The surface this antibody Fv covers is a patch of loops and helices, with a little strand, on an EthD domain-containing protein from Alphaproteobacteria.

Target sequence: MATAVLIVRARLTNMADRQQFDSWYSTEHLPNGVRLYHAQRAWRCWSRTNPLVHIALYEFASVEEADAILDSSALATQMADFDRVWGTGITRTREVVEVAEELYSPA

Starting Fv: VH: QVQLVQSGAEVKKPGASVKVSCKASGYTFILYAIHWVRQAPGQGLEWMGRILPDDGEAKYAPRLQDRVTMTRDTSTSTVYMELSSLRSEDTAVYYCARAGSFPSLDYWGQGTTVTVSS VL: DVVMTQSPLSLPVTLGQPASISCKSSQSAVHKYELLYFHWFQQRPGQSPRRLIYKGSERASGVPDRFSGSGSGTDFTLKISRVEAEDVGVYYCMQVLNKTLTFGQGTRLEIK

Folding the sequences together gives this model.
Amino acid sequence: MATAVLIVRARLTNMADRQQFDSWYSTEHLPNGVRLYHAQRAWRCWSRTNPLVHIALYEFASVEEADAILDSSALATQMADFDRVWGTGITRTREVVEVAEELYSPA
Amino acid sequence: QVQLVQSGAEVKKPGASVKVSCKASGYTFILYAIHWVRQAPGQGLEWMGRILPDDGEAKYAPRLQDRVTMTRDTSTSTVYMELSSLRSEDTAVYYCARAGSFPSLDYWGQGTTVTVSS
Amino acid sequence: DVVMTQSPLSLPVTLGQPASISCKSSQSAVHKYELLYFHWFQQRPGQSPRRLIYKGSERASGVPDRFSGSGSGTDFTLKISRVEAEDVGVYYCMQVLNKTLTFGQGTRLEIK
């Protein structure tokens, strides 16, 4: 079965908000997303080429599970939580990707 | 050493336009929004809008949306505010200010006096 | 439309005495981060405004510890524990809501 990942990209409007966004995402938003989406795991990144860009990734056992998030009440809840805190115009995009290949480097 | 240095005072007639500049230094220009706030004589502060210098996206106060335009020049680290169809009520000091967290406007320009008189 | 109402609008104070300025918002923020979008500015005579208190209670760099901010819901307060001559000026509250910034009318602090 192909593993799938929901990718959530947010672009901040202002660098001054990065520290608070980082803390809030770590302590509240990512943990809540893992719980509400029933994700197998999640991680998040800051872009090295655009320091305003934050990327969260949620892993699922199948494409069907990941796709189901896009129309779910869980997503609606996470969107509402985000907008309640950051309704200053931070735009977000979402994409489900199917993992075509995964390789590990031998130790 | 964050500084915002604005262009000089302007005297205009009703119906004209004015363009005020705000040159930023001491930080990475494209990473912080710039807001414009004006203050009529003896009055309080009125938010006019803000521009994101990265892509030039602007958001304006609804009262002014039809008359205000904000632009930027990343090569000179400068933002511009243009107000058209001037009225005597537009007589004010115009400030630019850099966005702090939860946009708390952490650094302000020295202000530009615009006088609109017949 | 958000309306920010400050009181008092004029505040004569004796040097060394405390001062308190109230600000009320016409719209309640309904989440636990509401205070973070609330800020205070000081404008001394003939000067540009400066950030005084931000995120409800954080003092800006260079602001003396006699200044403090607090609040919740729609009610926010700026306090000066002991007024000094340099504190003369106009104080503005500001709320960020619905992607717009709304200032209060200002409170003019004067020495009696």

Numbering runs sequentially along each chain and follows no antibody scheme. All structures and binding effects here come from computation, not measurement. Each trial modifies the best design so far, called the parent sequence.

Trial 1 is heavy-chain S101H/F102L/P103R, in CDR-H3. S101 rests on target A16, F102 packs against target Q20 and W86 while its backbone hydrogen-bonds to D17, and P103 has no consistent contact. In predicted binding, the advantage goes to the parent sequence by a wide margin. The variant cannot be placed reliably on the target. Disturbing two neighboring contact residues is a plausible cause, but no single substitution can be blamed.

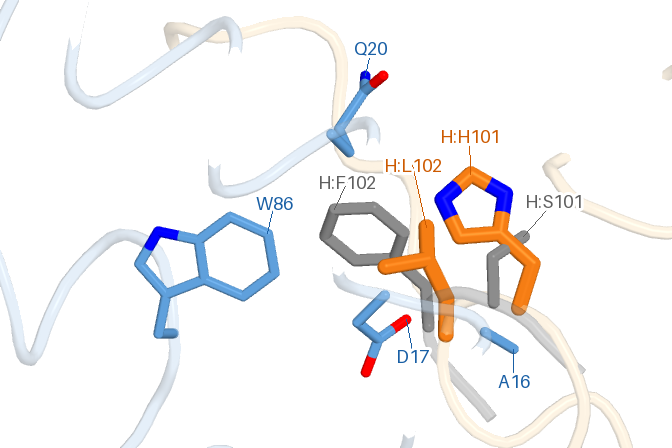
Heavy-chain F102L and S101H, with old side chains gray, new ones orange, and target A16, D17, Q20 and W86 blue. These views use one predicted model apiece and draw its polar contacts as dashes; only those that persist from model to model count as bonds in the text.

Trial 2, heavy-chain D54E, lengthens a CDR-H2 residue that forms a salt bridge with target R11. With it in place, the binder is predicted to roughly match the parent sequence, so D54 stays. Glutamate keeps the bridge, hydrogen-bonds to target N50 and touches target L52. The cost of ordering a more flexible side chain may offset those additions.

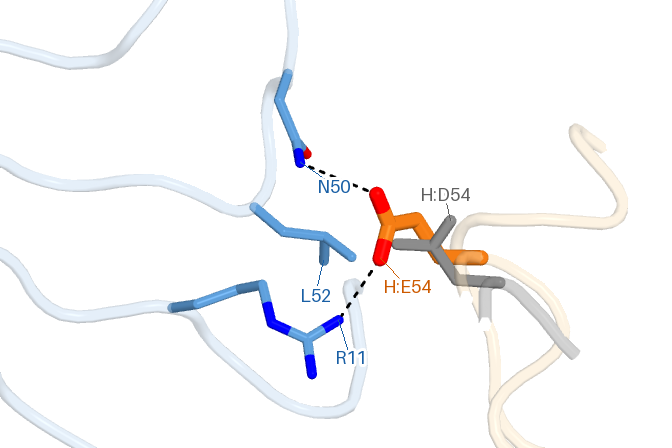
Heavy-chain D54E with target R11, N50 and L52.

Trial 3 is light-chain A29S/L36F/G56V. L36, in CDR-L1, grazes target Q20, and the other two make no lasting contact. Adding these substitutions should make binding tighter, and the variant becomes the parent sequence. F36 now packs against Q20, S29 and V56 stay off the target, and light-chain H31 loses its hydrogen bond to the target R84 backbone. The broader ring may help, but so might indirect effects of the other two on loop shape.

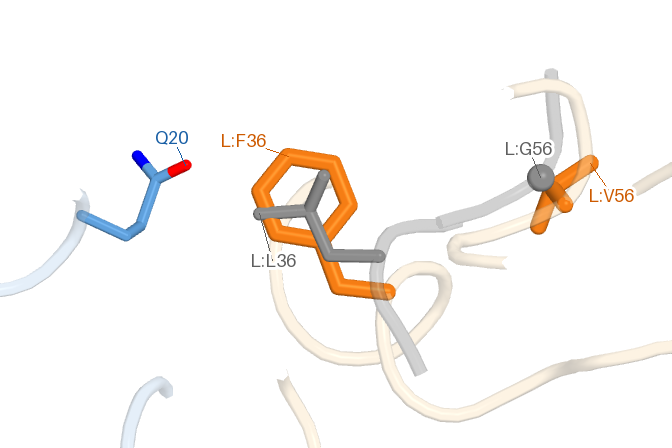
Light-chain L36F and G56V with target Q20.

Trial 4, light-chain Y37L, replaces a CDR-L1 tyrosine that hydrogen-bonds to the backbone of target V85. In this variant, the modelled interaction is greatly weakened. No dependable binding geometry emerges. Leucine lacks both the hydroxyl and the flat ring, and its branched shape may fit poorly in the ring's space.

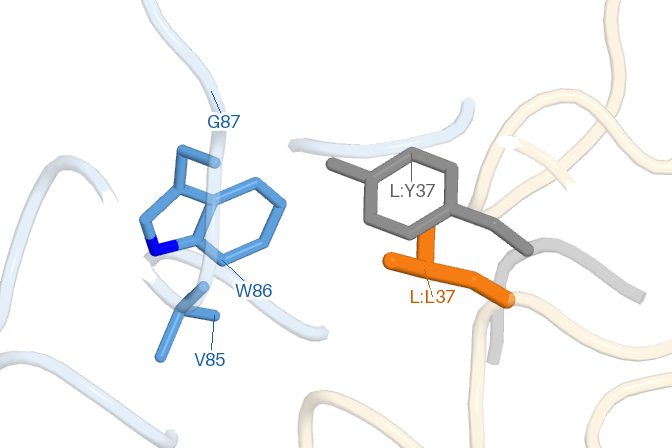
Light-chain Y37L with target V85, W86 and G87.

Trial 5 is heavy-chain S101Y, at a serine now in light contact with target N14, A16 and D17. The variant is predicted to perform far worse than the parent sequence. Its placement is too uncertain to read contacts from. There is probably no room for a ring so close to the target, which would also fit the histidine in trial 1.

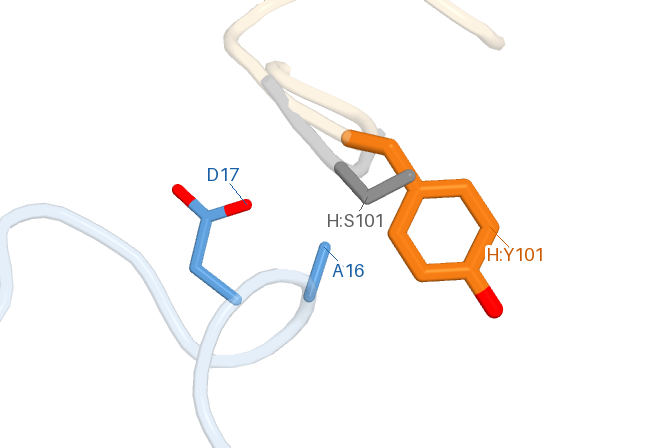
Heavy-chain S101Y with target A16 and D17.

Trial 6 combines heavy-chain L52R/G100N with light-chain N98H. Heavy-chain L52 lies against target T13, the G100 backbone hydrogen-bonds to target N14, and N98 has no regular partner. The set seems to hurt predicted binding badly, leaving no well-defined complex. Arginine could be repelled by target R11, and asparagine could crowd the glycine's site, though the trial cannot separate these effects.

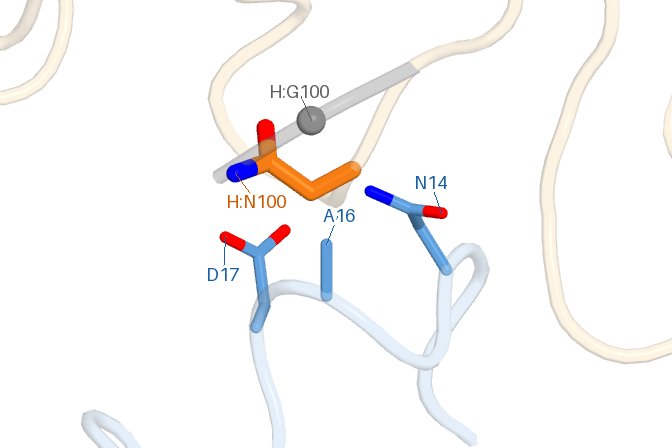
Heavy-chain G100N, overlaid on the parent sequence's pose, with target N14, A16 and D17.

Trial 7, light-chain K55G, removes a CDR-L2 side chain that hydrogen-bonds to target Q20. The computed comparison favors the parent sequence. Glycine no longer reaches the target. In the heavy chain, G100 loses its bond to target N14, while A99 gains contact with N14 and S101 bonds to the target A16 backbone. Those gains apparently fail to cover the lost bonds or a looser loop.

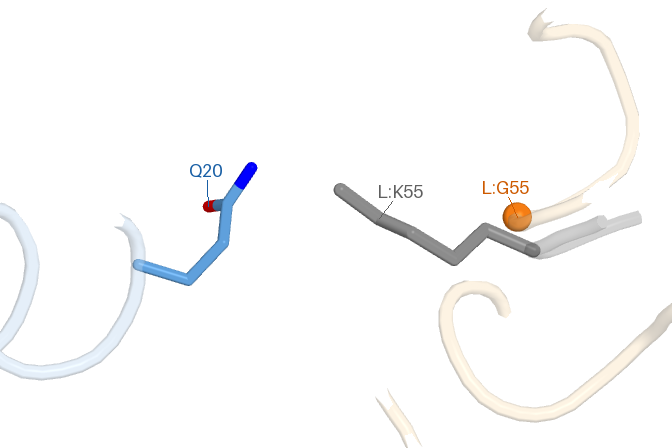
Light-chain K55G with target Q20.

Trial 8 is light-chain Y37S, again at the tyrosine bonded to the target V85 backbone. With serine there, the binder is expected to underperform the parent sequence. S37 makes no stable contact, and the bonds from heavy-chain G100 to target N14 and light-chain K55 to target Q20 disappear. Heavy-chain Y32 and A99 settle against N14, and light-chain E34 against target R84. Serine costs less than leucine did, suggesting that hydrophobic bulk alone cannot replace the ring.

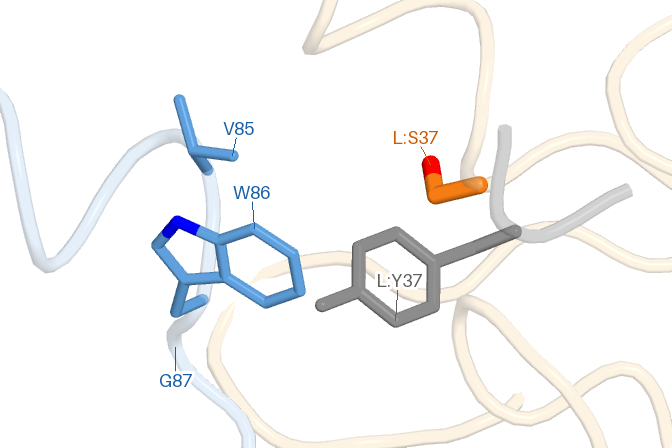
Light-chain Y37S with target V85, W86 and G87.

Trial 9 joins heavy-chain Y32E/A99H to light-chain Y37I. Y32 packs against target M15 and A16, A99 brushes N14 and A16, and Y37 has its bond to V85. These substitutions should make binding much weaker, according to the prediction. The variant finds no convincing orientation. Losing the light-chain ring could be enough, given trials 4 and 8, but either heavy-chain change may contribute.

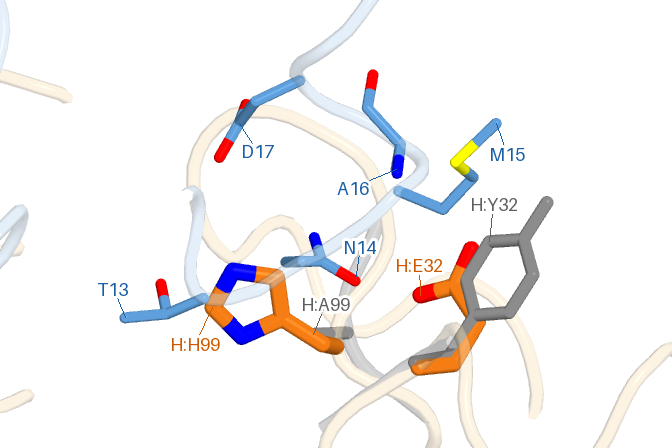
Heavy-chain Y32E and A99H, overlaid on the parent sequence's pose, with target T13 through D17.

Trial 10, heavy-chain G100L, changes only the glycine whose backbone bonds to target N14. The computed interaction is severely weakened, and the variant has no trustworthy placement. This part of CDR-H3 probably needs either the close approach or the backbone angles that glycine allows.

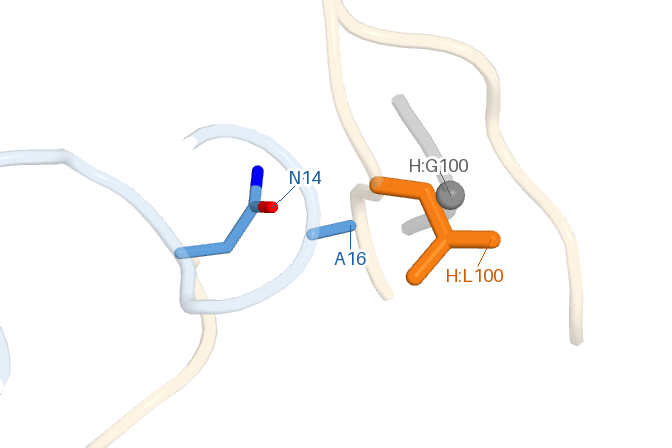
Heavy-chain G100L with target N14 and A16.

Trial 11 is heavy-chain A99E, at the adjacent alanine that skims target N14 and A16. The variant is predicted to perform better than the parent sequence and takes its place. E99 hydrogen-bonds to and packs against target T13 and N14. Heavy-chain A33 gains a backbone-to-backbone bond with T13, heavy-chain L52 meets target R11, and heavy-chain Y32 trades target A16 for N14. Glutamate likely reaches polar groups that alanine cannot, seating this target loop more snugly.

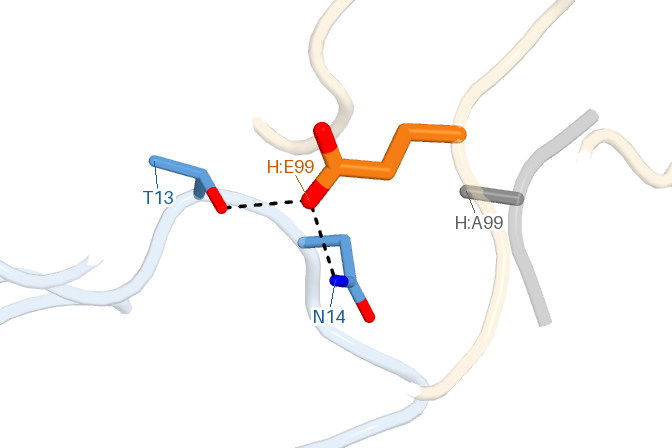
Heavy-chain A99E with target T13 and N14.

Trial 12 is light-chain V30L/E34A/F36L/L97W. E34 grazes target R84, F36 lies on target Q20, and the others have no persistent contact. The set seems not to matter for predicted binding and is not kept. A34, L30 and W97 sit clear of the target, L36 only brushes Q20, and light-chain H31 regains its bond to the R84 backbone. Unless the changes compensate for one another, F36 is not essential, which cautions against crediting it for trial 3.

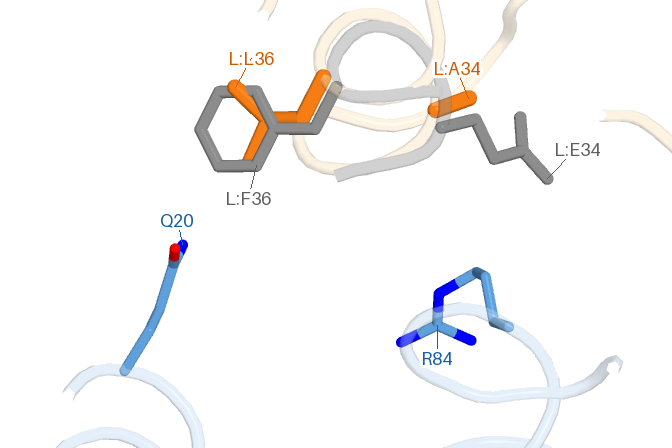
Light-chain F36L and E34A with target Q20 and R84.

Trial 13 pairs heavy-chain G100T/F102W with light-chain E34Y. The G100 and F102 backbones bond to target N14 and D17 respectively, the F102 ring meets Q20 and W86, and E34 just reaches R84. The predicted advantage lies heavily with the parent sequence. T100 keeps the N14 bond, while Y34 has no steady partner. W102 bonds to Q20 and packs against Q20, V85 and W86, but loses D17. Bonds from heavy-chain S101 to D17 and light-chain K55 to Q20 also go. Added bulk may shift CDR-H3, although Y34 cannot be ruled out.

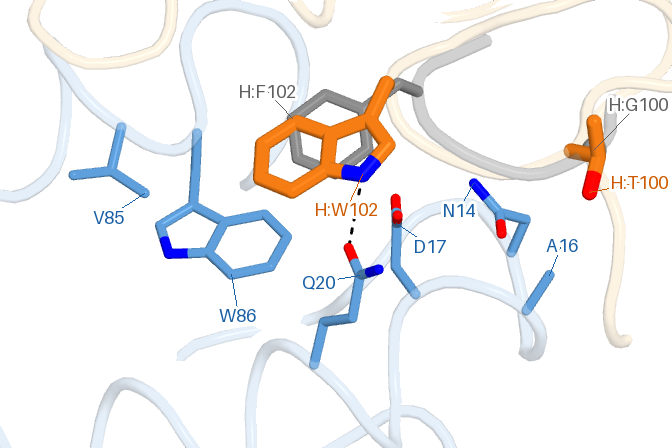
Heavy-chain F102W and G100T with target N14, A16, D17, Q20, V85 and W86.

Trial 14 combines heavy-chain T28D/P103S with light-chain E58T/T100R, all at positions without consistent target contact. With these in place, the binder is predicted to outperform the parent sequence, and all four carry forward. Only S103 reaches the target, brushing T88. Heavy-chain D54 gains packing against target L52, while heavy-chain E99 loses its packing against T13. The contacts do not explain the gain.

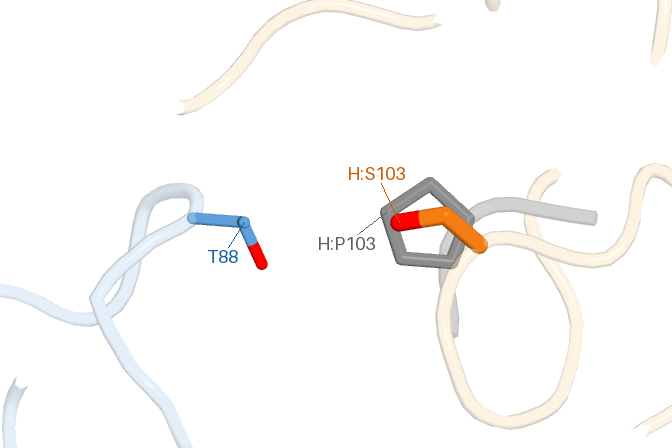
Heavy-chain P103S with target T88.

Trial 15 is light-chain H31N/Y37F/K99G. H31 rests on target R84, Y37 bonds to V85 and packs against V85 and T88, and K99 lies over G87 and T88. Adding these should leave binding about the same, so the parent sequence stays. N31 still meets R84, F37 lacks the hydrogen bond but packs against target W86, and G99 skims T88 and G89. The light-chain N98 backbone bonds to T88, heavy-chain A33 packs against target T13, and heavy-chain D54 leaves target L52. Alongside the other substitutions at light-chain 37, this suggests the ring matters more than the hydroxyl.

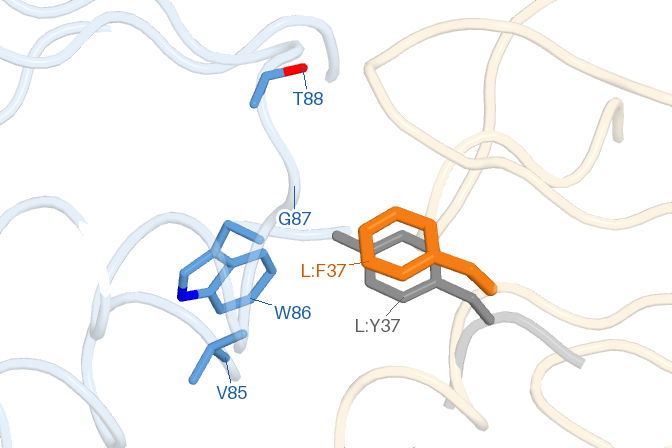
Light-chain Y37F with target V85, W86, G87 and T88.

Trial 16 is heavy-chain L31F/E57D with light-chain E34Y. L31 pairs backbones with target M15 and packs against target M15, P51 and L52. E57 forms a salt bridge with target R11, and E34 rests on R84. In this variant, the modelled interaction is much weaker. F31 keeps the leucine's contacts, but D57 and Y34 only graze their partners. Heavy-chain L52 and D54 also lose their packing against target R11 and L52, respectively. The shorter acid may loosen the grip on R11, though E34Y, shared with trial 13, is also a suspect.

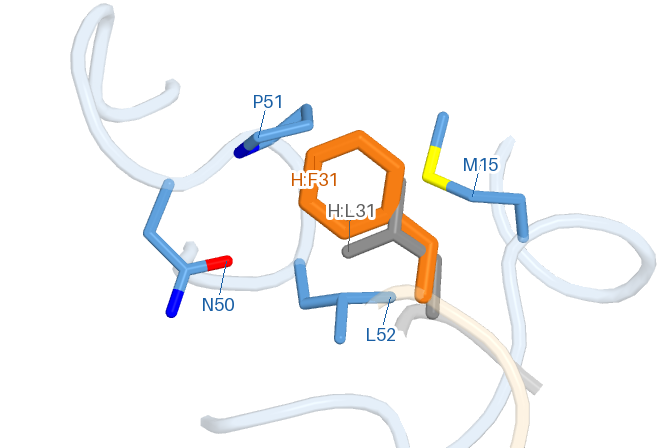
Heavy-chain L31F with target M15, N50, P51 and L52.

The best design is the trial 14 variant, carrying heavy-chain T28D/A99E/P103S and light-chain A29S/L36F/G56V/E58T/T100R. It is predicted to bind far better than the starting Fv, with moderate confidence in the modelled interface.

Final Fv: VH: QVQLVQSGAEVKKPGASVKVSCKASGYDFILYAIHWVRQAPGQGLEWMGRILPDDGEAKYAPRLQDRVTMTRDTSTSTVYMELSSLRSEDTAVYYCAREGSFSSLDYWGQGTTVTVSS VL: DVVMTQSPLSLPVTLGQPASISCKSSQSSVHKYELFYFHWFQQRPGQSPRRLIYKVSTRASGVPDRFSGSGSGTDFTLKISRVEAEDVGVYYCMQVLNKRLTFGQGTRLEIK

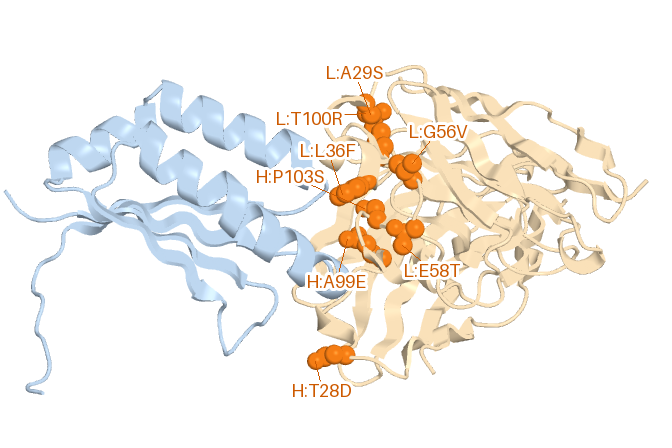
The final complex, with the target pale blue, the binder pale orange and substituted side chains as orange spheres.

The predictions favor a heavy chain that follows target R11 through D17 closely with polar contacts. Acids at heavy-chain 54, 55 and 57 surround R11, with either aspartate or glutamate acceptable at 54 and glutamate the safer choice at 57. Heavy-chain E99, bonding to target T13 and N14, is the one improvement traced to a single substitution. Beside it, the favored heavy-chain pattern is glycine at 100, a small polar serine at 101 and phenylalanine at 102 against target Q20 and W86, although 102 is never varied alone. Heavy-chain L31 and Y32 provide packing around target M15.

On the light chain, the predictions favor an aromatic ring at 37, facing target V85 through T88, and lysine over glycine at 55. The clearest things to avoid are bulk at heavy-chain 100 or 101 and a nonaromatic residue at light-chain 37. Light-chain E34Y also deserves caution, since both combinations containing it are predicted to bind much more weakly.